The target was glycosyltransferase family protein 64 C3 from Arabidopsis thaliana.

Target sequence: DPDPCDATNQREFQKLRSDQITVLINGYSEYRIPLLQTIVASYSSSSIVSSILVLWGNPSTPDQLLDQLYQNLTQYSPGSASISLIQQSSSSLNARFLPRSSVDTRAVLICDDDVEIDQRSLEFAFSVWKSNPDRLVGTFVRSHGFDLQGKEWIYTVHPDKYSIVLTKFMMMKQDYLFEYSCKGGVEMEEMRMIVDQMRNCEDILMNFVAADRLRAGPIMVGAERVRDWGDARNEEVEERVRDVGLSSRRVEHRKRRGNCIREFHRVMGKMPLMYSYGKVVNSVGEQGLCRKAGKLVFCDRD

Starting nanobody, numbered sequentially: QVQLQESGGGLVQPGGSLRLSCAASGFTFSDYWMSWVRQAPGEGREWVSDISGSGGYTYYADSVKGRFTIARDNVKNTLYLLMDSLKSDDTAVYYCARELYYDSTGEGYFDYWGQGTQVTVSS

Folding the sequences together gives this model.
């Protein structure tokens, strides 16, 4: 609540809790509150979650609704994690990465209000992060690329490499909040302004920050179960709810995010994003076995 | 109270032109990306074009690129769509929508819509 960039509020990494994480989850749409409540309840039940900060980004939401949301979040979440509801003063996407004095864990999990992974996969992701604390660790990835015909950087998907972790599930060292929000001088100020102008791309900018600092790409982890309620929003097109996306906009979305990459490259004068290869999974199966009709068989058999 | 009101639709011959307008009120217009979205009879909604708050960035669906131009006047709080070289496939109700974007997977959100204006292209 005070100046989030006051450096005296930064704690040394070694003094932060190493056995738990803090979850930072965005909310905006009143119609996604039931999903948000479900996700918070799920993560709050994990022993590795110390606290959950719900960052409410819609400044127009009535106080009465926010009071009810807070009561529901605390009443229906069965775990020991502390739960906070923070109404943000603006809808800026940069605000999700503000450093906060209440974060007392080495790791933070950045996540959205419509995607959940199961508890075992959450714990596995944390194990991978603990072995790689300077890396961004997540379950959803994309890539930058260079389009030779257009002679420009683009936002894309490659089948065999990635460079960008999405805020659907992004675990990182809590220091990156300060790096993103408070450091980098005029270059970072301009890039944060680009995020505000685009109303998009804060996740890409965080990947730029991490890659530039570390000179390494992020780590993709597998999850046993992923629940992406974003698709379920399209099933229920109610006349009163217009906050679901139009699938026809995927090309525009990719172009806009590509433009963010080009703008960040222009401002920094370099491309810090680096490719990573491979996915870390919580499984050690016998090599060459496949599951066919509920039965483990060698993959080269019918 | 956020309000969006489209106008400028009508009947036009193939190859003709129209200019649509959307008057906006109840919010700081220049802070928001605005879109045109259309819906042909019996079909789903199709995103057409959008424009940044300042007007500095514009994007178009492939089906209209080169024929349609989106513009805005932040003094008059008005969004425009200039439609040239109209085809029968452009027949639809055209909606003005205010963008809200929180989804990193490419799904956009529109929190306010106008009532629409009909465009009919036929001989």
């Amino acid at each position: 609540d005070p100046d989030p960039c006051d450096a005296t509020n930064q704690r040394e990494f070694q003094k932060l809790r190493s056995d738990q994480i803090t979850v930072l989850i965005n909310g905006y749409s009143e119609y996604r509150i039931p999903l948000l409540q479900t996700i918070v309840a799920s993560y709050s039940s994990s022993s590795i979650v110390s606290s959950i900060l719900v960052l409410w980004g819609n400044p127009s939401t009535p106080d009465q609704l926010l009071d009810q949301l807070y009561q529901n979040l605390t009443q229906y979440s069965p775990g020991s994690a502390s739960i906070s509801l923070i109404q943000q003063s603006s809808s800026s996407l940069n605000a999700r990465f503000l450093p906060r004095s209440s974060v007392d864990t080495r790791a933070v999990l950045i996540c959205d209000d419509d995607v959940e992974i199961d508890q075992r996969s959450l714990e596995f992701a944390f194990s991978v992060w603990k072995s790689n604390p300077d890396r961004l660790v997540g379950t959803f990835v994309r890539s930058h690329g260079f389009d030779l015909q257009g002679k420009e950087w683009i936002y894309t998907v490659h089948p065999d490499k990635y460079s960008i972790v999405l805020t659907k599930f992004m675990m990182m060292k809590q220091d990156y909040l300060f790096e993103y929000s408070c450091k980098g001088g005029v270059e970072m100020e301009e890039m944060r302004m680009i995020v505000d102008q685009m109303r998009n791309c804060e996740d890409i900018l965080m990947n730029f920050v991490a890659a530039d600092r570390l000179r390494a790409g992020p780590i993709m982890v597998g999850a046993e179960r992923v629940r992406d309620w974003g698709d379920a929003r399209n099933e229920e097109v109610e006349e009163r709810v217009r906050d679901v996306g139009l699938s026809s906009r995927r090309v525009e979305h990719r172009k806009r995010r590509g433009n963010c990459i080009r703008e960040f490259h222009r401002v920094m004068g370099k491309m810090p994003l680096m490719y990573s290869y491979g996915k870390v999974v919580n499984s050690v199966g016998e090599q060459g076995l496949c599951r066919k009709a509920g039965k483990l068989v060698f993959c080269d058999r019918d | 109270q956020v309000q969006l009101q489209e106008s400028g639709g009508g009947l036009v011959q193939p190859g003709g032109s129209l200019r649509l307008s959307c008057a906006a009120s109840g919010f700081t217009f220049s802070d928001y990306w605005m879109s045109w979205v259309r819906q042909a009879p019996g079909e789903g909604r199709e995103w057409v074009s959008d424009i940044s708050g300042s007007g500095g960035y514009t994007y178009y669906a492939d089906s209209v690129k080169g024929r349609f131009t989106i513009a805005r006047d932040n003094v008059k709080n008005t969004l425009y769509l200039l439609m040239d070289s109209l085809k029968s496939d452009d027949t639809a109700v055209y909606y003005c929508a205010r963008e809200l974007y929180y989804d990193s997977t490419g799904e956009g959100y529109f929190d306010y819509w106008g009532q629409g204006t009909q465009v009919t292209v036929s001989s």

All structures and binding effects described here came from computation rather than experiment.

The first variant made the mutation T105Y in CDR3 of the starting nanobody, where Thr105 rested against target Lys168. Predicted affinity was about the same, so the starting design remained the template. Tyr105 also reached target Arg142 and Asp231, but the wider contact brought no evident benefit.

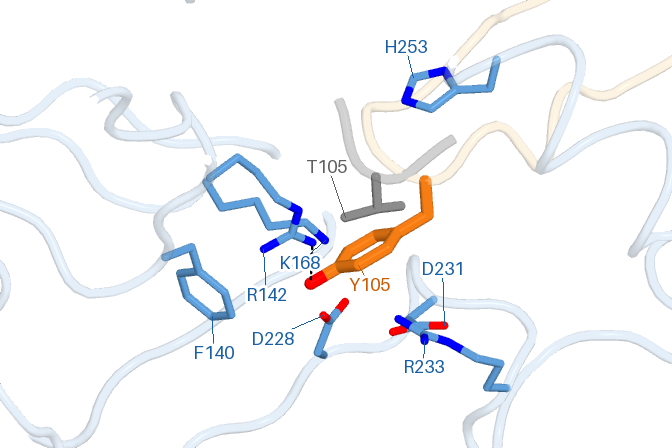
T105Y near target Arg142, Lys168 and Asp231, with the old side chain gray, the new one orange and target residues blue. In every panel, a dashed line is a polar contact in that particular model; the text counts only contacts that most of the models share.

Y101E and T105S replaced a tyrosine that grazed target Leu93 and Arg199, and the threonine beside Lys168. The pair was predicted to impair binding and was dropped. Glu101 met target Tyr28, and Ser105 hydrogen-bonded to the Gly230 backbone. These contacts did not explain the loss.

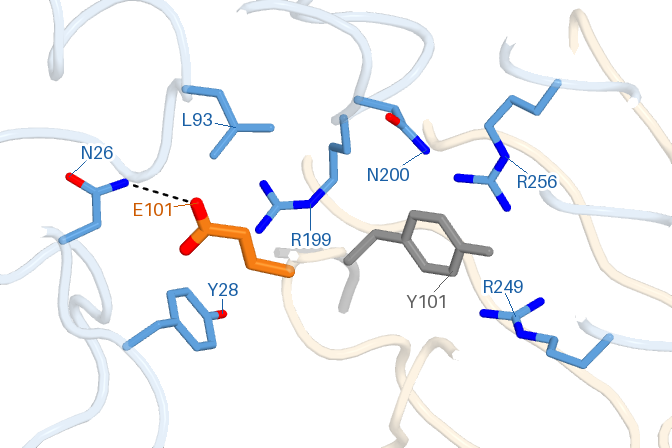
Y101E near target Tyr28, Leu93 and Arg199.

Y59W was also paired with T105S. In CDR2, Tyr59 lay against target Glu252, Lys255 and Arg256 and hydrogen-bonded to Asn259. Predicted affinity was lower, and the template stood. Trp59 bonded to Glu252 instead and reached Met198, while binder Trp47 lost its bond to target Ser248. The larger ring may have fitted this helix poorly, although Ser105 changed partners too.

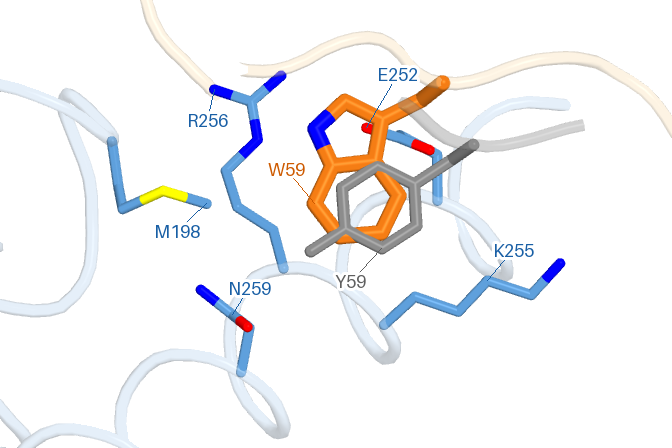
Y59W near target Met198, Glu252, Lys255, Arg256 and Asn259.

S104R, again with T105S, altered a serine whose backbone hydrogen-bonded to target His253. Predicted binding hardly changed, and neither mutation was kept. Arg104 formed a salt bridge with target Glu202 but approached Arg96, so attraction and repulsion may have cancelled.

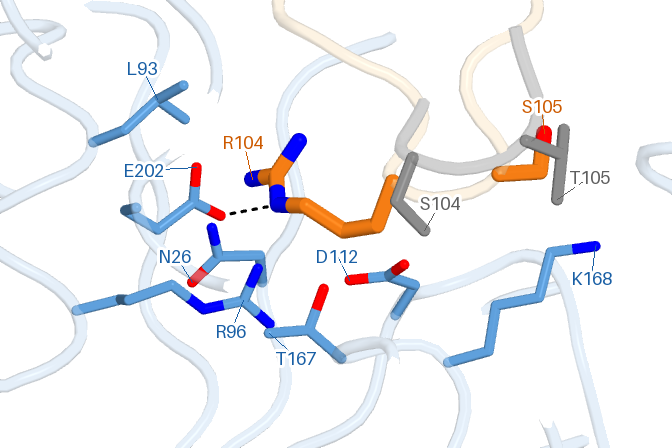
S104R and T105S near target Arg96, Lys168 and Glu202.

The next variant combined D103S with T105S. Binder Asp103 had sat close to the similarly charged target Asp114. The mutations were predicted to stabilize the complex slightly, and both entered the template. Ser103 only brushed target His253, and Ser105 stayed against Lys168. Relief of charge repulsion was a plausible cause, though D103S was not tested alone.

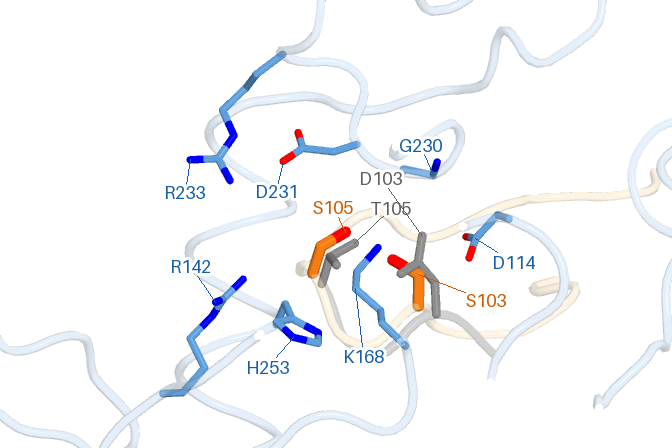
D103S and T105S near target Asp114, Lys168 and His253.

S103D and G106D changed two neighbors of target His253, which Ser103 skimmed and the Gly106 backbone hydrogen-bonded to. This variant was predicted to destabilize the complex and was discarded. Asp106 gained a salt bridge to target Arg142, but Asp103 settled near Glu202 and Asp203. That repulsion, or the loss of glycine's flexibility, may have outweighed the bridge.

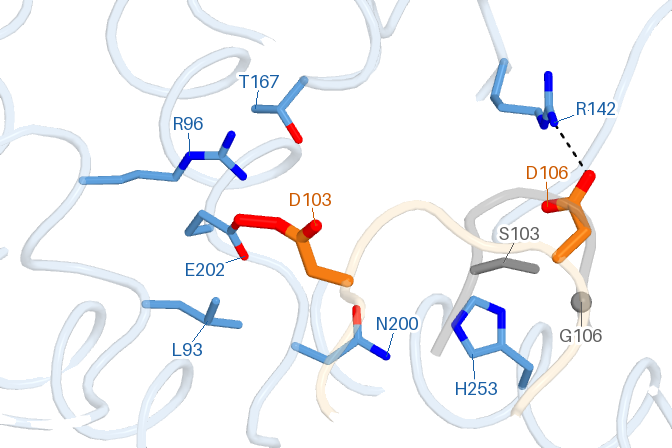
S103D and G106D near target Arg142, Glu202 and His253, with the old binder overlaid on the new pose.

Y101R and S103D replaced a tyrosine that now had no consistent partner and the serine near target His253. Predicted affinity stayed level, leaving the template unchanged. Arg101 lay near target Arg249 and Arg256, and Asp103 near Asp112 and Asp114. The contacts did not show why these like charges were tolerated.

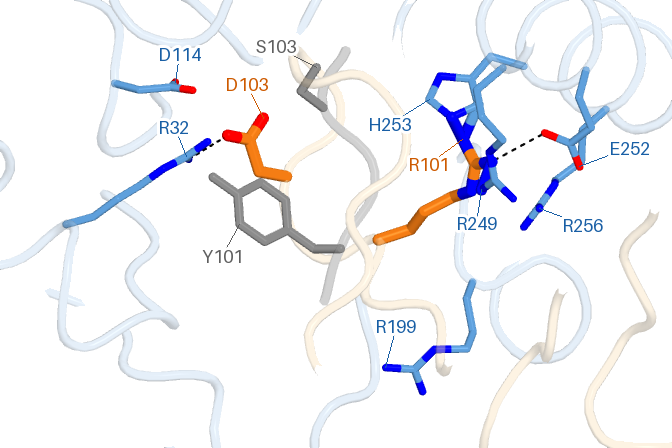
Y101R and S103D near target Asp114, Arg249 and Arg256.

S103D was then combined with G106S, again at the two positions beside target His253. The predicted effect on binding was negligible, and neither was retained. Ser106 preserved the backbone bond to His253. Asp103 approached target Asp112, Asp113 and Asp114, but a salt bridge to Arg32 may have compensated.

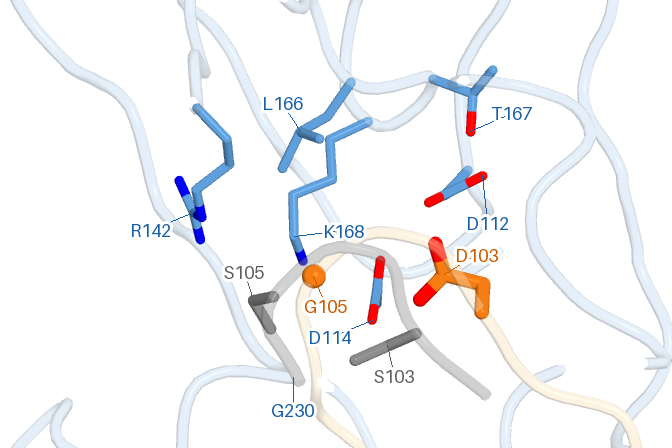
S103D and G106S near target Arg32, Asp112, Asp114 and His253.

S103D and S105G replaced the serines next to target His253 and Lys168, respectively. Predicted affinity was lower, so the variant was set aside. The Asp103 backbone bonded to His253, while Gly105 made only glancing contacts. Losing the side chain against Lys168 may have loosened the loop, though the aspartate could also have contributed.

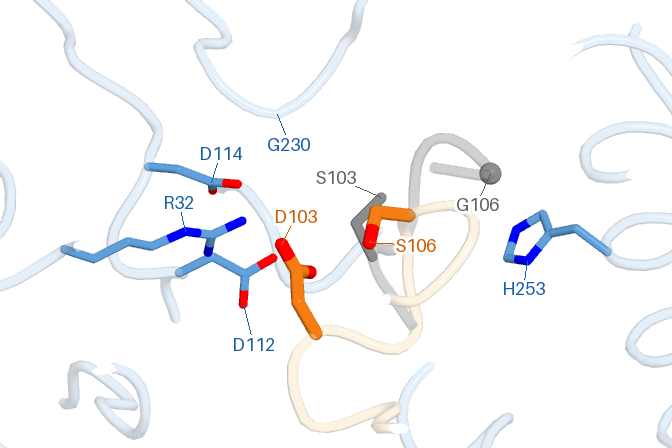
S103D and S105G near target Asp112, Asp114, Arg142 and Lys168.

Y59F, S103G and S105D came together. Tyr59 had hydrogen-bonded to target Asn259, Ser103 had grazed His253, and Ser105 had touched Lys168. The combination was predicted to improve binding and became the template. In a shifted pose, Asp105 formed salt bridges with target Arg142 and Arg257 and a hydrogen bond with His253. Phe59 nestled against target Met198, Lys255, Arg256 and Asn259, while Gly103 made little contact. Charge pairing and a ring suited to the nonpolar parts of those side chains could both have helped.

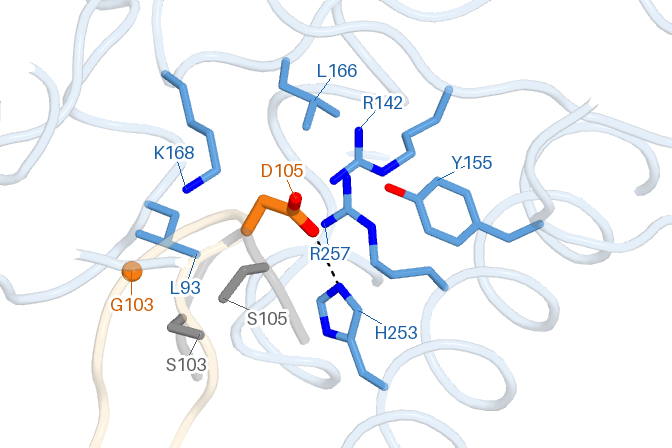
S103G and S105D near target Leu93, Arg142, His253 and Arg257, with the old binder overlaid on the new pose.

Y101F, G106K and Y109W followed. Tyr101 now touched target Tyr28, Leu93 and Arg199 and bonded to the Ser91 and Leu93 backbones. Gly106 had no stable partner, and Tyr109 lay on target Arg240 and Val241. Predicted affinity was slightly higher, and all three were carried forward. The pose moved again, placing Phe101 against target Ser91 and Arg199, Lys106 in a salt bridge with Glu235, and Trp109 against Val244, Arg249 and Glu252. The new bridge or the broad indole surface may have supplied the gain.

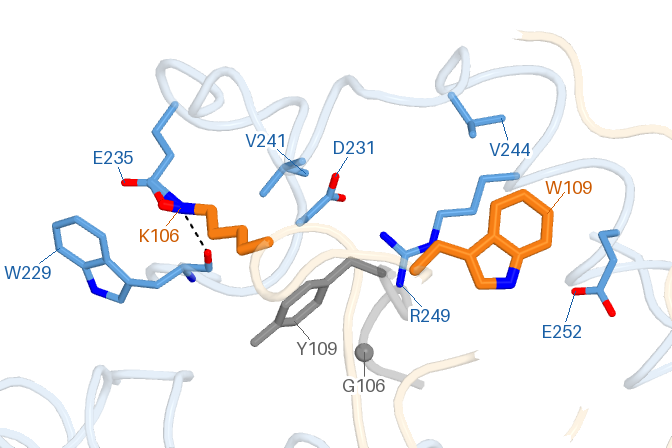
G106K and Y109W near target Trp229, Glu235, Val244, Arg249 and Glu252.

Another variant carried Y102E, S104G and Y112H. Tyr102 had rested on target Tyr28 and Leu93, Ser104 had hydrogen-bonded to Arg32 and Arg249, and binder Tyr112 had no lasting contact. Together they were predicted to stabilize the complex slightly and were adopted. With another change of pose, Glu102 kept the Tyr28 contact and formed a salt bridge with target Arg32, despite nearby Asp113. The Gly104 backbone bonded to target Glu202 and Arg257, while His112 remained unengaged. The salt bridge and a more pliable loop were possible contributors.

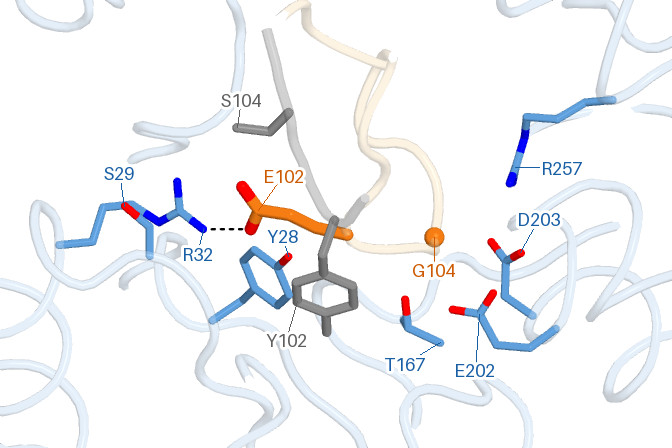
Y102E and S104G near target Tyr28, Arg32, Glu202 and Arg257.

F101E alone replaced a ring lying against target Arg199 and Arg256. Predicted binding was essentially unchanged, and the template kept Phe101. Glu101 hydrogen-bonded to target Tyr28 and Ser91 and, through its backbone, to Arg199. Polar bonds apparently made up for the lost aromatic contact.

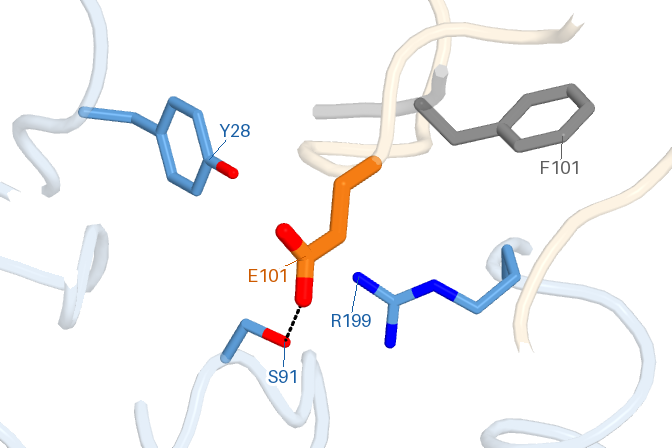
F101E near target Tyr28, Ser91 and Arg199, with the old binder overlaid on the new pose.

D105L removed an aspartate that had salt bridges to target Arg142 and Arg257 and hydrogen bonds to Tyr155 and His253. It was predicted to improve binding slightly and was kept. The pose shifted, Leu105 settled against target Arg249 and His253, and binder Trp33 and Phe101 gained hydrogen bonds to Met198 and Arg199, respectively. The benefit may have come from this rearrangement more than from bulk, since tyrosine here had made little difference in the starting design.

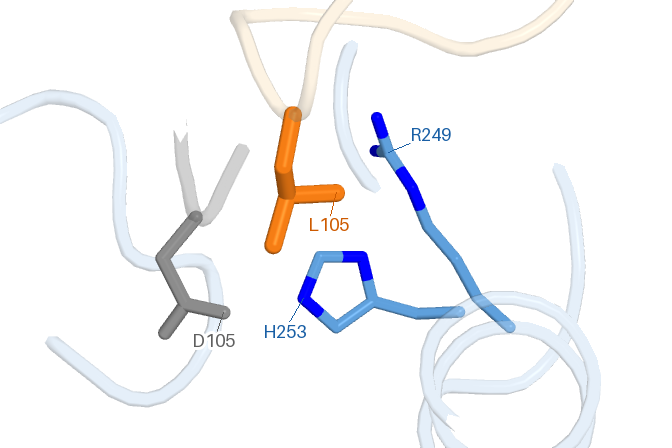
D105L near target Arg249 and His253, with the old binder overlaid on the new pose.

This last variant was the best overall, with a confidently modelled interface and far higher predicted affinity than the start. It carried Y59F, Y101F, Y102E, D103G, S104G, T105L, G106K, Y109W and Y112H.

Final sequence: QVQLQESGGGLVQPGGSLRLSCAASGFTFSDYWMSWVRQAPGEGREWVSDISGSGGYTFYADSVKGRFTIARDNVKNTLYLLMDSLKSDDTAVYYCARELFEGGLKEGWFDHWGQGTQVTVSS

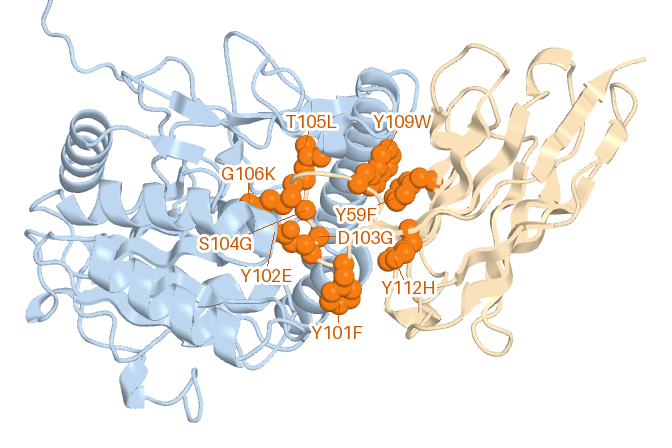
The final complex, with the target pale blue, the binder pale orange and side chains that differ from the start as orange spheres.

The predictions favored a binder with aromatic side chains on the target's helices: Trp33, Tyr57 and Phe59 around target Met198, Trp47 on Glu252 and Lys255, and Trp109, Phe110 and Trp113 around Val244. Complementary charges accompanied them. Binder Asp50 and Glu99 paired with target Arg256, Asp62 with Lys255, and Glu102 and Glu107 with Arg32, while Lys106 ended up at the acidic target loop of Asp112 to Asp114.

Within CDR3, the favored design had glycines at 103 and 104 and leucine at 105, and position 101 accepted phenylalanine or glutamate. Only the leucine's gain was isolated, so the other mutations were supported as combinations. The predictions argued, also from combined mutations, against tryptophan at 59, glycine at 105 and aspartate at 106, and no variant that restored aspartate at 103 improved on its template.